# Mutating a minibinder against peroxisomal trans-2-enoyl-CoA reductase

The starting design is a 77-residue minibinder against peroxisomal trans-2-enoyl-CoA reductase from Peronosporaceae, possibly a single domain of it. Nothing here is measured: all structures and effects are predicted.

Target: MKEHGGSIVNIIIVLDKGNPCLAHSAAARAGIESLSKSLSVEWASSGITLNCVAPGIILSSCVENYPSGAEMLVYAAEKATAAKRMGSVEEVSASVLYYLSPAGAYVTGDTMHVDGGWHLMGPLLDVPEHENNRSYGTCKL

Starting design: SPPSIRELARILARAFGLPEDKALGIVANDYVFDAASRIPGVRVKAIHFEDDRVKVYARVDGELRVKRYDIDGNRLN

A model of the two together, with the target as the first chain:
């Protein structure tokens, strides 16, 4: 649908805590969030809003296709989130629709965390015990 | 009698300019949490909505259970 002005929403990962094994994807998503803030100001005169949604641990159809995938992520969400549960696709969709609707027209350059508080929680994993024979910063990637 | 999930979805869709299928999922999600809040010992952990069916993962007295319902609330198993 083509309109004068508009609203753009980017889906990104939660960035406020490090995400092990996701460094390339996390870097790309952090770049999108930073670019979104700059573009939200640059495009405001055209009536365009631009926001990000950062979903947490969400039960999607992809997860449902793996045996016991949902059960494994329920356990993870119980440990990692304040809400002690997974979010639904519908909870993410509602946030996106808010930004795209007339109710969201005054909001731009924002990031909404739809994550049950995951981005506010402490470390996801215990820090491994240090070994005396190694130097940090020289390990292979 | 109280409005059905479908009636509420139509109201939500109209009020906020939403596609009805999105509104239906949103209402179903909220209805599950509301209904579960009235049942002692039940904690909803995840919900999956697809094709007007709802799959609910819940801890019932500490055990994770999976239950399936149609959009009208009838148990399907």
């Amino acid at each position: 649908m083509k309109e004068h002005g508009g609203s753009i929403v980017n889906i990104i990962i939660v960035l406020d805590k490090g995400n092990p094994c996701l460094a390339h994807s996390a870097a790309a998503r952090a770049g999108i969030e930073s670019l979104s803030k700059s573009l939200s100001v640059e495009w405001a005169s055209s009536g365009i809003t631009l926001n990000c949604v950062a979903p947490g641990i969400i039960l999607s159809s992809c997860v449902e296709n793996y045996p016991s995938g949902a059960e494994m992520l329920v356990y993870a969400a119980e440990k990692a989130t304040a809400a002690k549960r997974m979010g639904s696709v519908e909870e993410v969709s509602a946030s996106v629709l808010y930004y795209l609707s007339p109710a969201g027209a005054y909001v731009t350059g924002d990031t909404m965390h739809v994550d049950g508080g995951w981005h506010l929680m402490g470390p996801l994993l215990d820090v491994p015990e240090h070994e005396n024979n190694r130097s940090y910063g020289t390990c292979k990637l | 009698s109280p409005p059905s999930i479908r009636e509420l979805a139509r109201i939500l869709a109209r009020a906020f300019g939403l596609p009805e299928d999105k509104a239906l999922g949103i209402v179903a999600n909220d209805y599950v949490f509301d209904a579960a809040s009235r049942i002692p010992g039940v904690r909803v952990k995840a919900i999956h909505f697809e094709d007007d069916r709802v799959k609910v993962y819940a801890r019932v007295d500490g055990e994770l259970r999976v239950k399936r319902y149609d959009i009208d609330g009838n148990r399907l198993n």

The binder's first strand runs along the target, with K45 hydrogen-bonded backbone to backbone with target M86, and A46 and H48 against target L59. On the neighbouring strands, K55 and Y57 meet target E64, R59 pairs with target E78, and L64 covers target E71 and V74. From the second helix, I26, N29 and F33 reach target A94, S88 and R85 respectively, while loop residue L18 touches target L97.

Each design is built on and compared with the reference, the best so far. Residues are the binder's unless marked as the target's.

## Design 1: I47L+E50Q+R59W

I47 grazes target L59 and S88, E50 grazes target S61, and R59 forms a salt bridge with target E78. The predicted consequence for complex formation is a large loss. No reliable binding mode emerges. Tryptophan cannot replace the charge pair, a plausible cause among three changes.

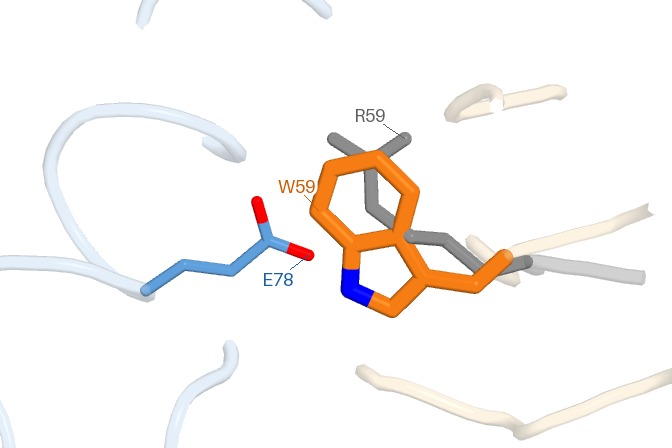
R59W modelled on the reference pose near target E78, with the old side chain gray, the new one orange and target residues blue. Here and below, any dashes link polar atoms that lie close in one sampled model; some don't hold up in repeat predictions, and the text doesn't count them.

## Design 2: N29T+I47V+R59L

N29 hydrogen-bonds to target S88, I47 is marginal, and R59 pairs with target E78. The mutations seem to diminish predicted affinity. T29 rests against target E90, V47 stays marginal, and L59 only skims target Y75 and E78. Losing both polar links probably outweighs the new contacts.

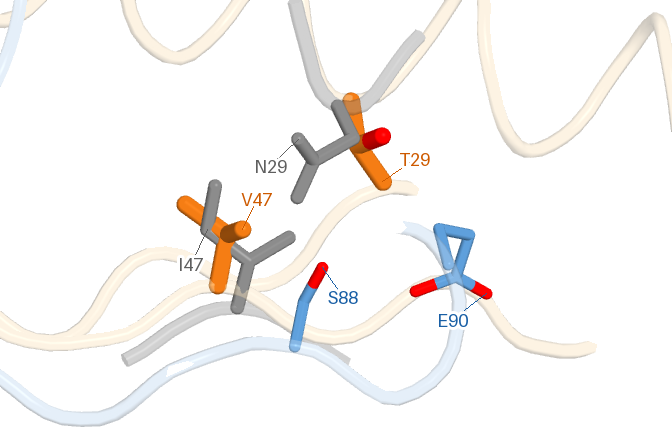
N29T+I47V near target S88 and E90, with the old binder overlaid on the new pose.

## Design 3: A46L+R59Q

A46 sits against target L59 and M86, and R59 against target E78. Once these mutations are made, the modelled interaction is severely undermined. The binder cannot be placed with confidence. Leucine may crowd a space suited to alanine, and neutral glutamine forfeits the salt bridge.

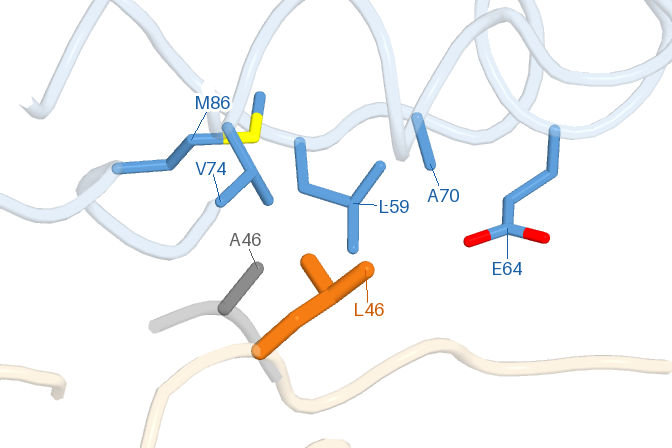
A46L modelled on the reference pose among target L59, V74 and M86.

## Design 4: L18I+D30A+H48Y

L18 touches target L97, D30 has no lasting contact, and H48 lies along target L59, S61 and E64. Swapping in these mutations is expected to give a stronger binder. I18 keeps target L97, A30 stays free, Y48 adds target S60, and F49 now meets target E90. The larger ring may cover this loop better, though its share is not isolated. This becomes the reference.

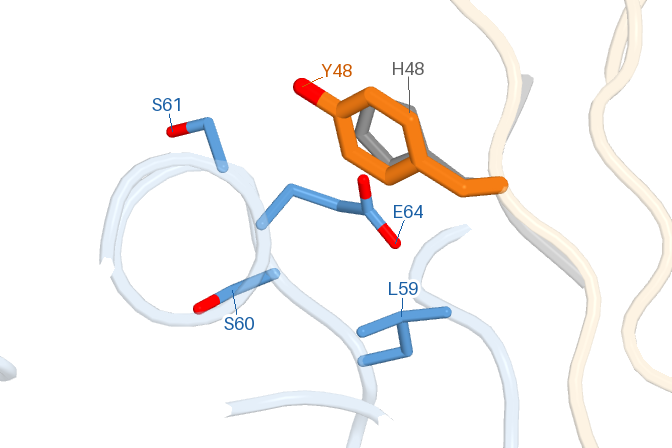
H48Y beside target L59, S60, S61 and E64.

## Design 5: F16Y+K45R+Y48L

F16 touches target S101, and Y48 covers target L59 to S61 and E64. K45 lies across target V74 and R85, pairs with target E78, and hydrogen-bonds to the backbone of target K84 and M86. The combination tends to worsen predicted binding sharply. Its placement is unresolved. Arginine keeps the charge, but its broader tip may not fit lysine's close network.

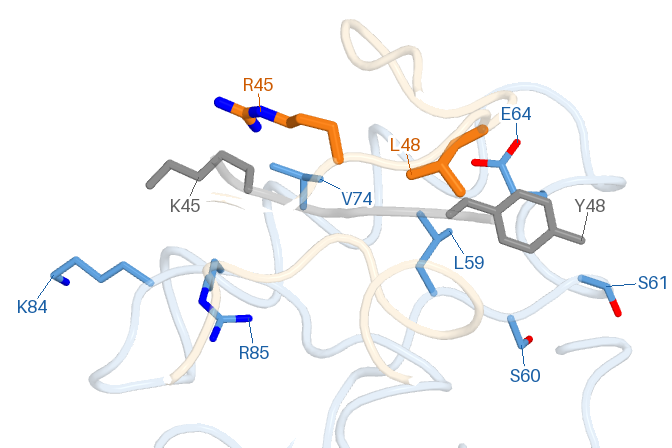
K45R+Y48L modelled on the reference pose near target L59, E64, V74 and K84.

## Design 6: N29L+P40A+Y48D

N29 bonds to target S88 and touches target E90, P40 has no stable partner, and Y48 reaches target E64. Introducing these mutations greatly lowers computed affinity. No dependable complex results. Leucine's side chain cannot hydrogen-bond, and aspartate may repel target E64.

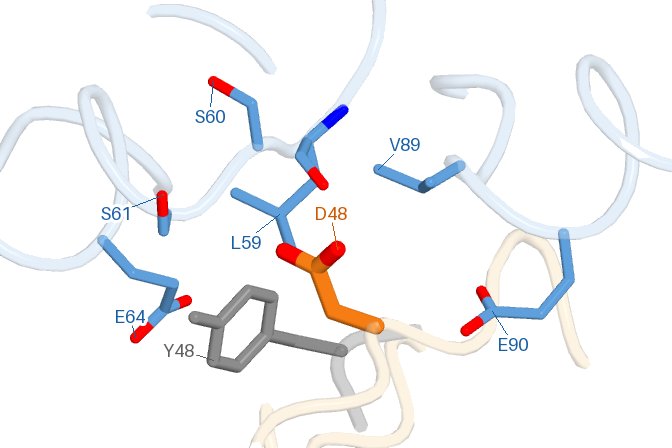
Y48D modelled on the reference pose near target L59, S61 and E64.

## Design 7: I11R+F33R+F49R

I11 makes no lasting contact, F33 leans on target R85, and F49 on target E90. The predicted result for complex formation is a gain. R33 stays against target R85 despite their like charges and adds a salt bridge to target E91. R49 only brushes target E90, and R11 stays free. The bridge, or added positive charge generally, may suit this acidic surface. All three carry forward in the new reference.

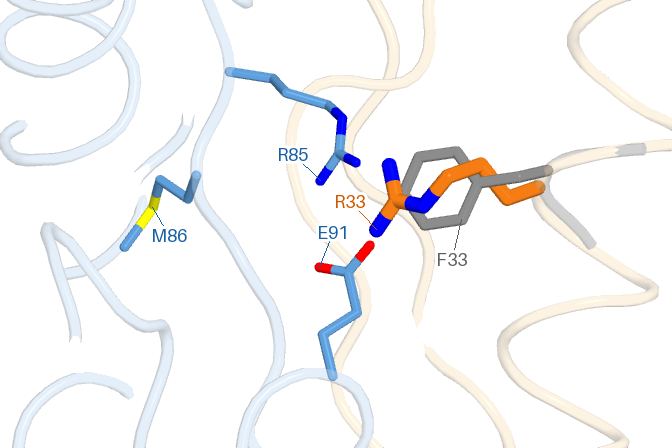
F33R beside target R85, M86 and E91.

## Design 8: Y57N+L64H

Y57 lies against target L59 and A70 and hydrogen-bonds to target E64, while L64 covers target E71 and V74. The pair seems to diminish modelled affinity drastically. The binder finds no clear position. Both replacements are more polar, and probably cover this partly hydrophobic patch poorly.

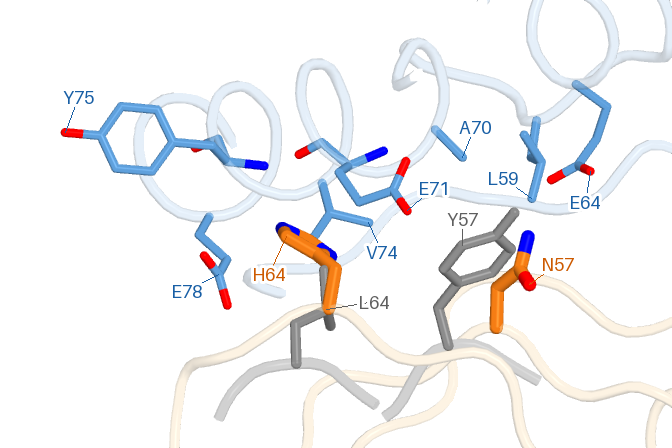
Y57N+L64H modelled on the reference pose near target L59, E64, A70 and V74.

## Design 9: R49Q+Y57R+L64M

R49 brushes target E90, while Y57 and L64 cover the patch around target A70 and V74. With these mutations, the predicted interaction is badly undermined. No trustworthy pose appears. Arginine could pair with target E64 and methionine is hydrophobic, so side-chain shape may matter here too.

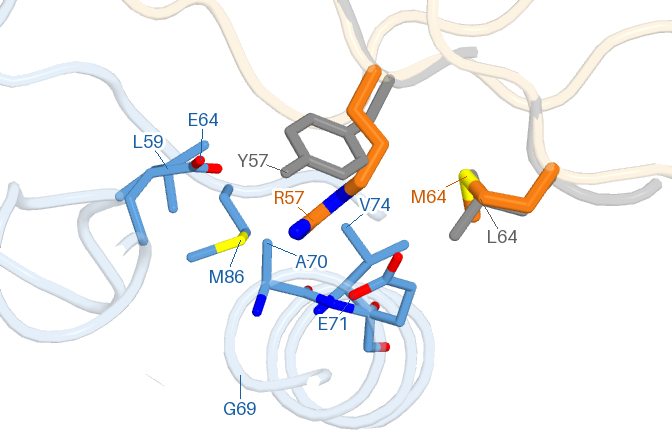
Y57R+L64M modelled on the reference pose near target E64, A70 and V74.

## Design 10: N29Q+Y48S

N29 bonds to target S88, and Y48 spans target L59 to S61 and E64. The swap is expected to leave an about equally good binder. Q29 keeps asparagine's contacts. S48 gives up target S60 and S61 but retains target L59 and hydrogen-bonds to target E64, perhaps compensating for the missing ring. The reference stays.

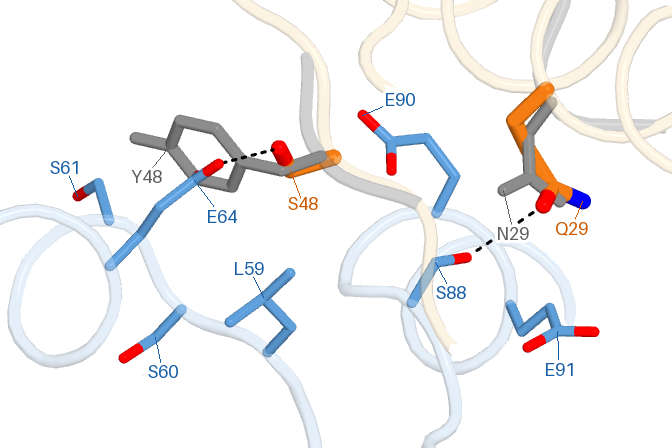
N29Q+Y48S near target L59, E64, S88 and E90.

## Design 11: V44F+R49M

V44 grazes target R85, and R49 grazes target E90. These mutations tend to worsen computed binding greatly. The binder shifts: F44 meets target L100, M49 has no partner, R33 and K45 no longer rest on target R85, and A46 leaves target L59. The bulky ring may push the strand out of place.

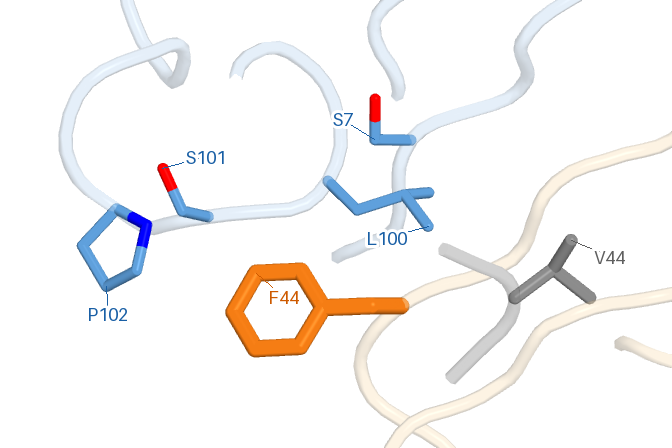
V44F near target L100, S101 and P102, with the old binder overlaid on the new pose.

## Design 12: I26A+K45P+Y48R

I26 skims target E90, A94 and L97, K45 links target E78, K84 and M86, and Y48 reaches target E64. Introducing the three steeply lowers predicted affinity. A26 touches target E90, and R48 gains a salt bridge to target E64. P45 keeps the backbone bond to target M86 but loses the target E78 bridge and K84 bond, while F16 leaves target L97 and S101. These losses probably dominate.

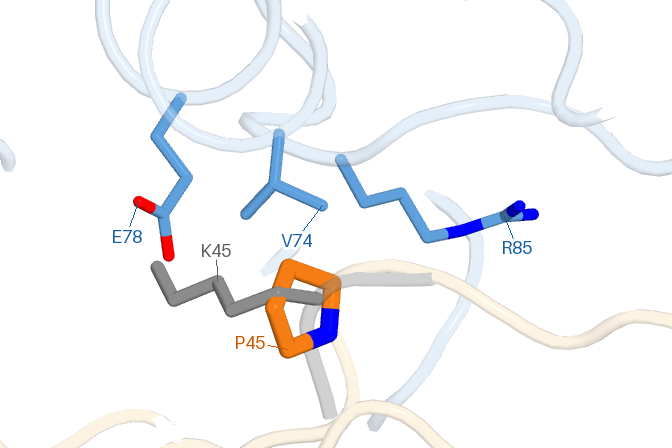
K45P near target V74, E78 and R85, with the old binder overlaid on the new pose.

## Design 13: A46L+R59L+L64V

A46 touches target L59 and M86, R59 pairs with target E78, and L64 covers target V74. The computed effect on complex formation is a heavy loss. The docking is uncertain. As in design 3, crowding at position 46 and a missing salt bridge are plausible but inseparable causes.

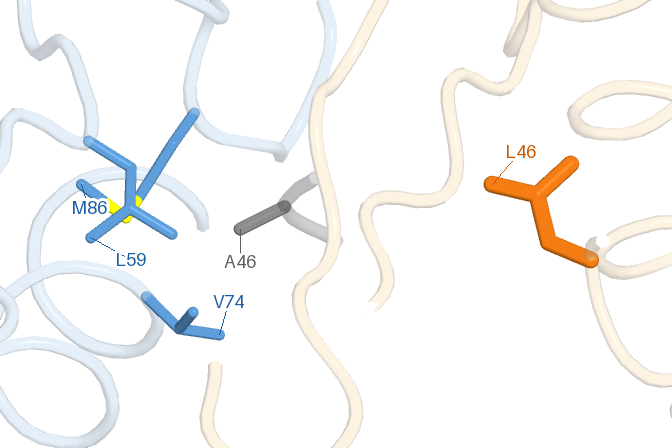
A46L modelled on the reference pose among target L59, V74 and M86.

## Design 14: N29A+R33M+E50D

N29 bonds to target S88, R33 pairs with target E91, and E50 sits near the like-charged target E64. The set seems to reduce predicted affinity. A29 and M33 still touch target E90 and R85 respectively, but both polar links vanish. D50's lack of contact with target E64 and a new bridge from R49 to target E90 apparently cannot compensate.

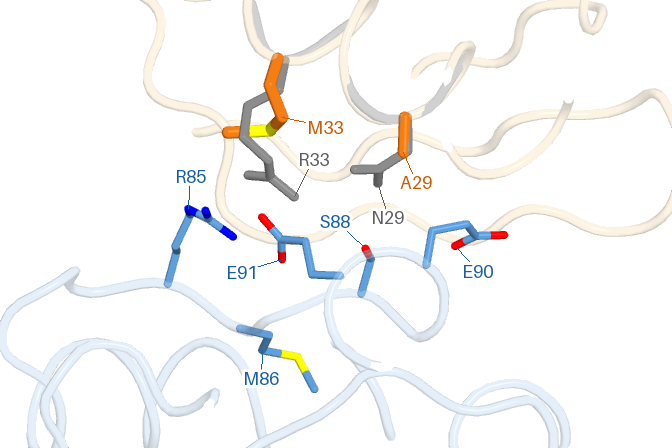
N29A+R33M near target R85, S88, E90 and E91.

## Design 15: F16L+Y48F+K55E

F16 touches target L97 and S101, Y48 lies along target L59 to S61, and K55 pairs with target E64. After these changes, the modelled interaction is much weaker. No arrangement is convincing. Charge reversal beside target E64 is a likely contributor, although a lost ring and hydroxyl may matter too.

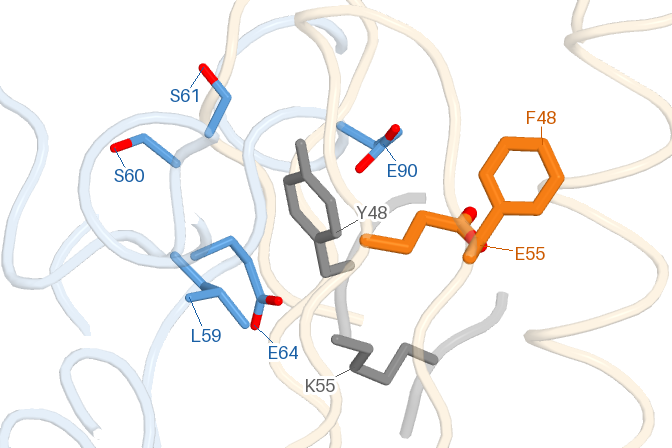
Y48F+K55E modelled on the reference pose near target L59, S61 and E64.

## Design 16: R33A+V44D+Y48G

R33 pairs with target E91, V44 grazes target R85, and Y48 covers the loop around target S60. Swapping these in is expected to leave a far weaker binder. Its position is undetermined. Two contacting side chains are stripped away, and aspartate and glycine may also destabilize the strand.

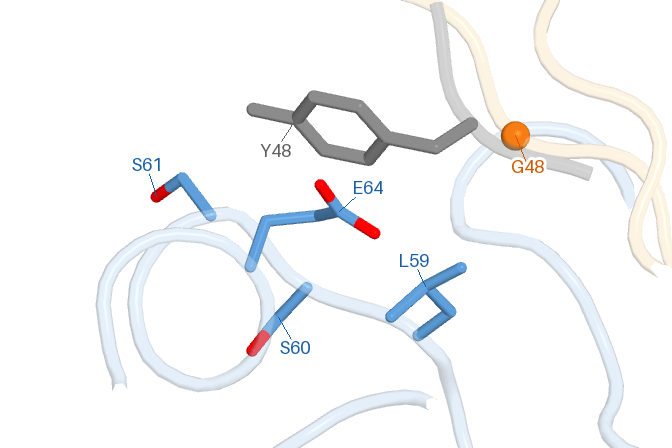
Y48G modelled on the reference pose near target L59, S60, S61 and E64.

## Design 17: I26T+K45Y

I26 lightly touches target E90, A94 and L97, and K45 links target E78, K84 and M86. This pair tends to worsen predicted binding severely. No credible complex forms. Tyrosine lacks lysine's charge and may be too bulky for the site.

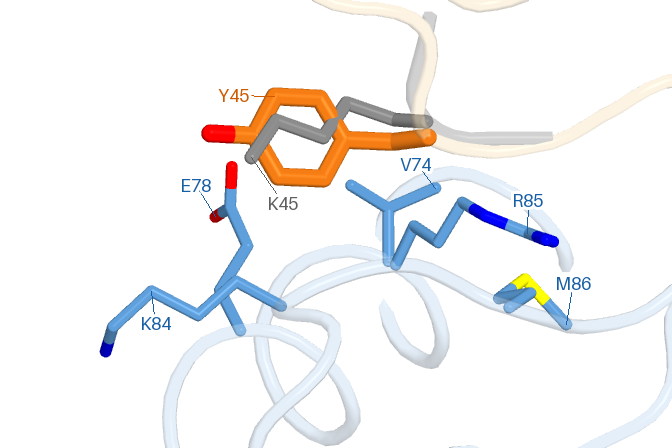
K45Y modelled on the reference pose near target E78, K84 and M86.

## Design 18: F16W+K67M

F16 rests on target L97 and S101, and K67 has no lasting contact. Introducing the pair raises predicted affinity. W16 keeps both partners and adds target Y98 and A103, while M67 stays free. The larger ring probably fills this mostly hydrophobic patch better, though it is not tested alone. This becomes the reference.

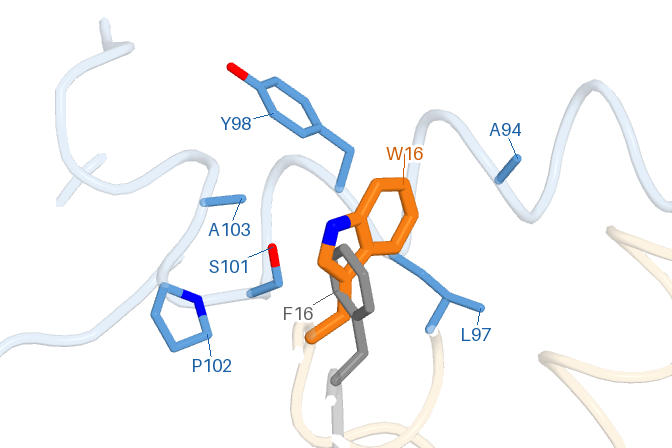
F16W beside target L97, Y98, S101 and A103.

## The final design

Design 18 is the best overall, with a confidently modelled interface and predicted binding far better than the start. It carries I11R+F16W+L18I+D30A+F33R+H48Y+F49R+K67M.

Final sequence: SPPSIRELARRLARAWGIPEDKALGIVANAYVRDAASRIPGVRVKAIYREDDRVKVYARVDGELRVMRYDIDGNRLN

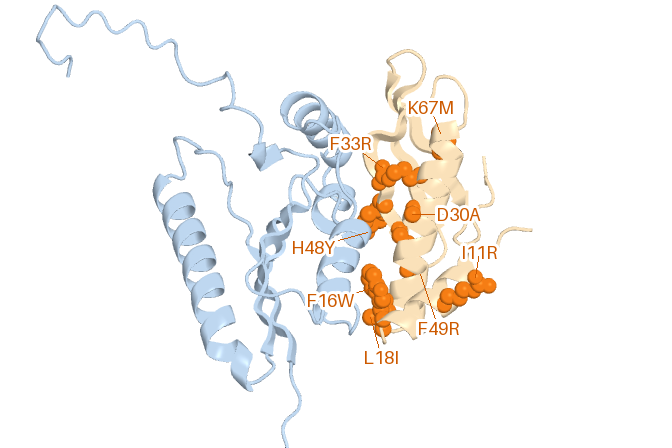
The final complex, with the target pale blue, the binder pale orange and mutated side chains as orange spheres.

## What this target wants

The predictions favor positive side chains facing the target's glutamates: K45 and R59 at target E78, K55 at target E64, and R33 at target E91. Lysine at 45 also bonds to the target backbone, and even the design with arginine there fares poorly.

They also favor close nonpolar contact: a small A46 against target L59 and M86, Y57 and L64 over target A70 and V74, and W16 with I18 around target L97. Position 29 suits an amide, asparagine or glutamine, that bonds to target S88. Position 48 suits tyrosine, with serine apparently tolerated.

The predictions argue against bulk at 44 and 46, acidic residues near target E64, and trading salt bridges for hydrophobic side chains. Because every design combines mutations, each single-position preference remains an inference.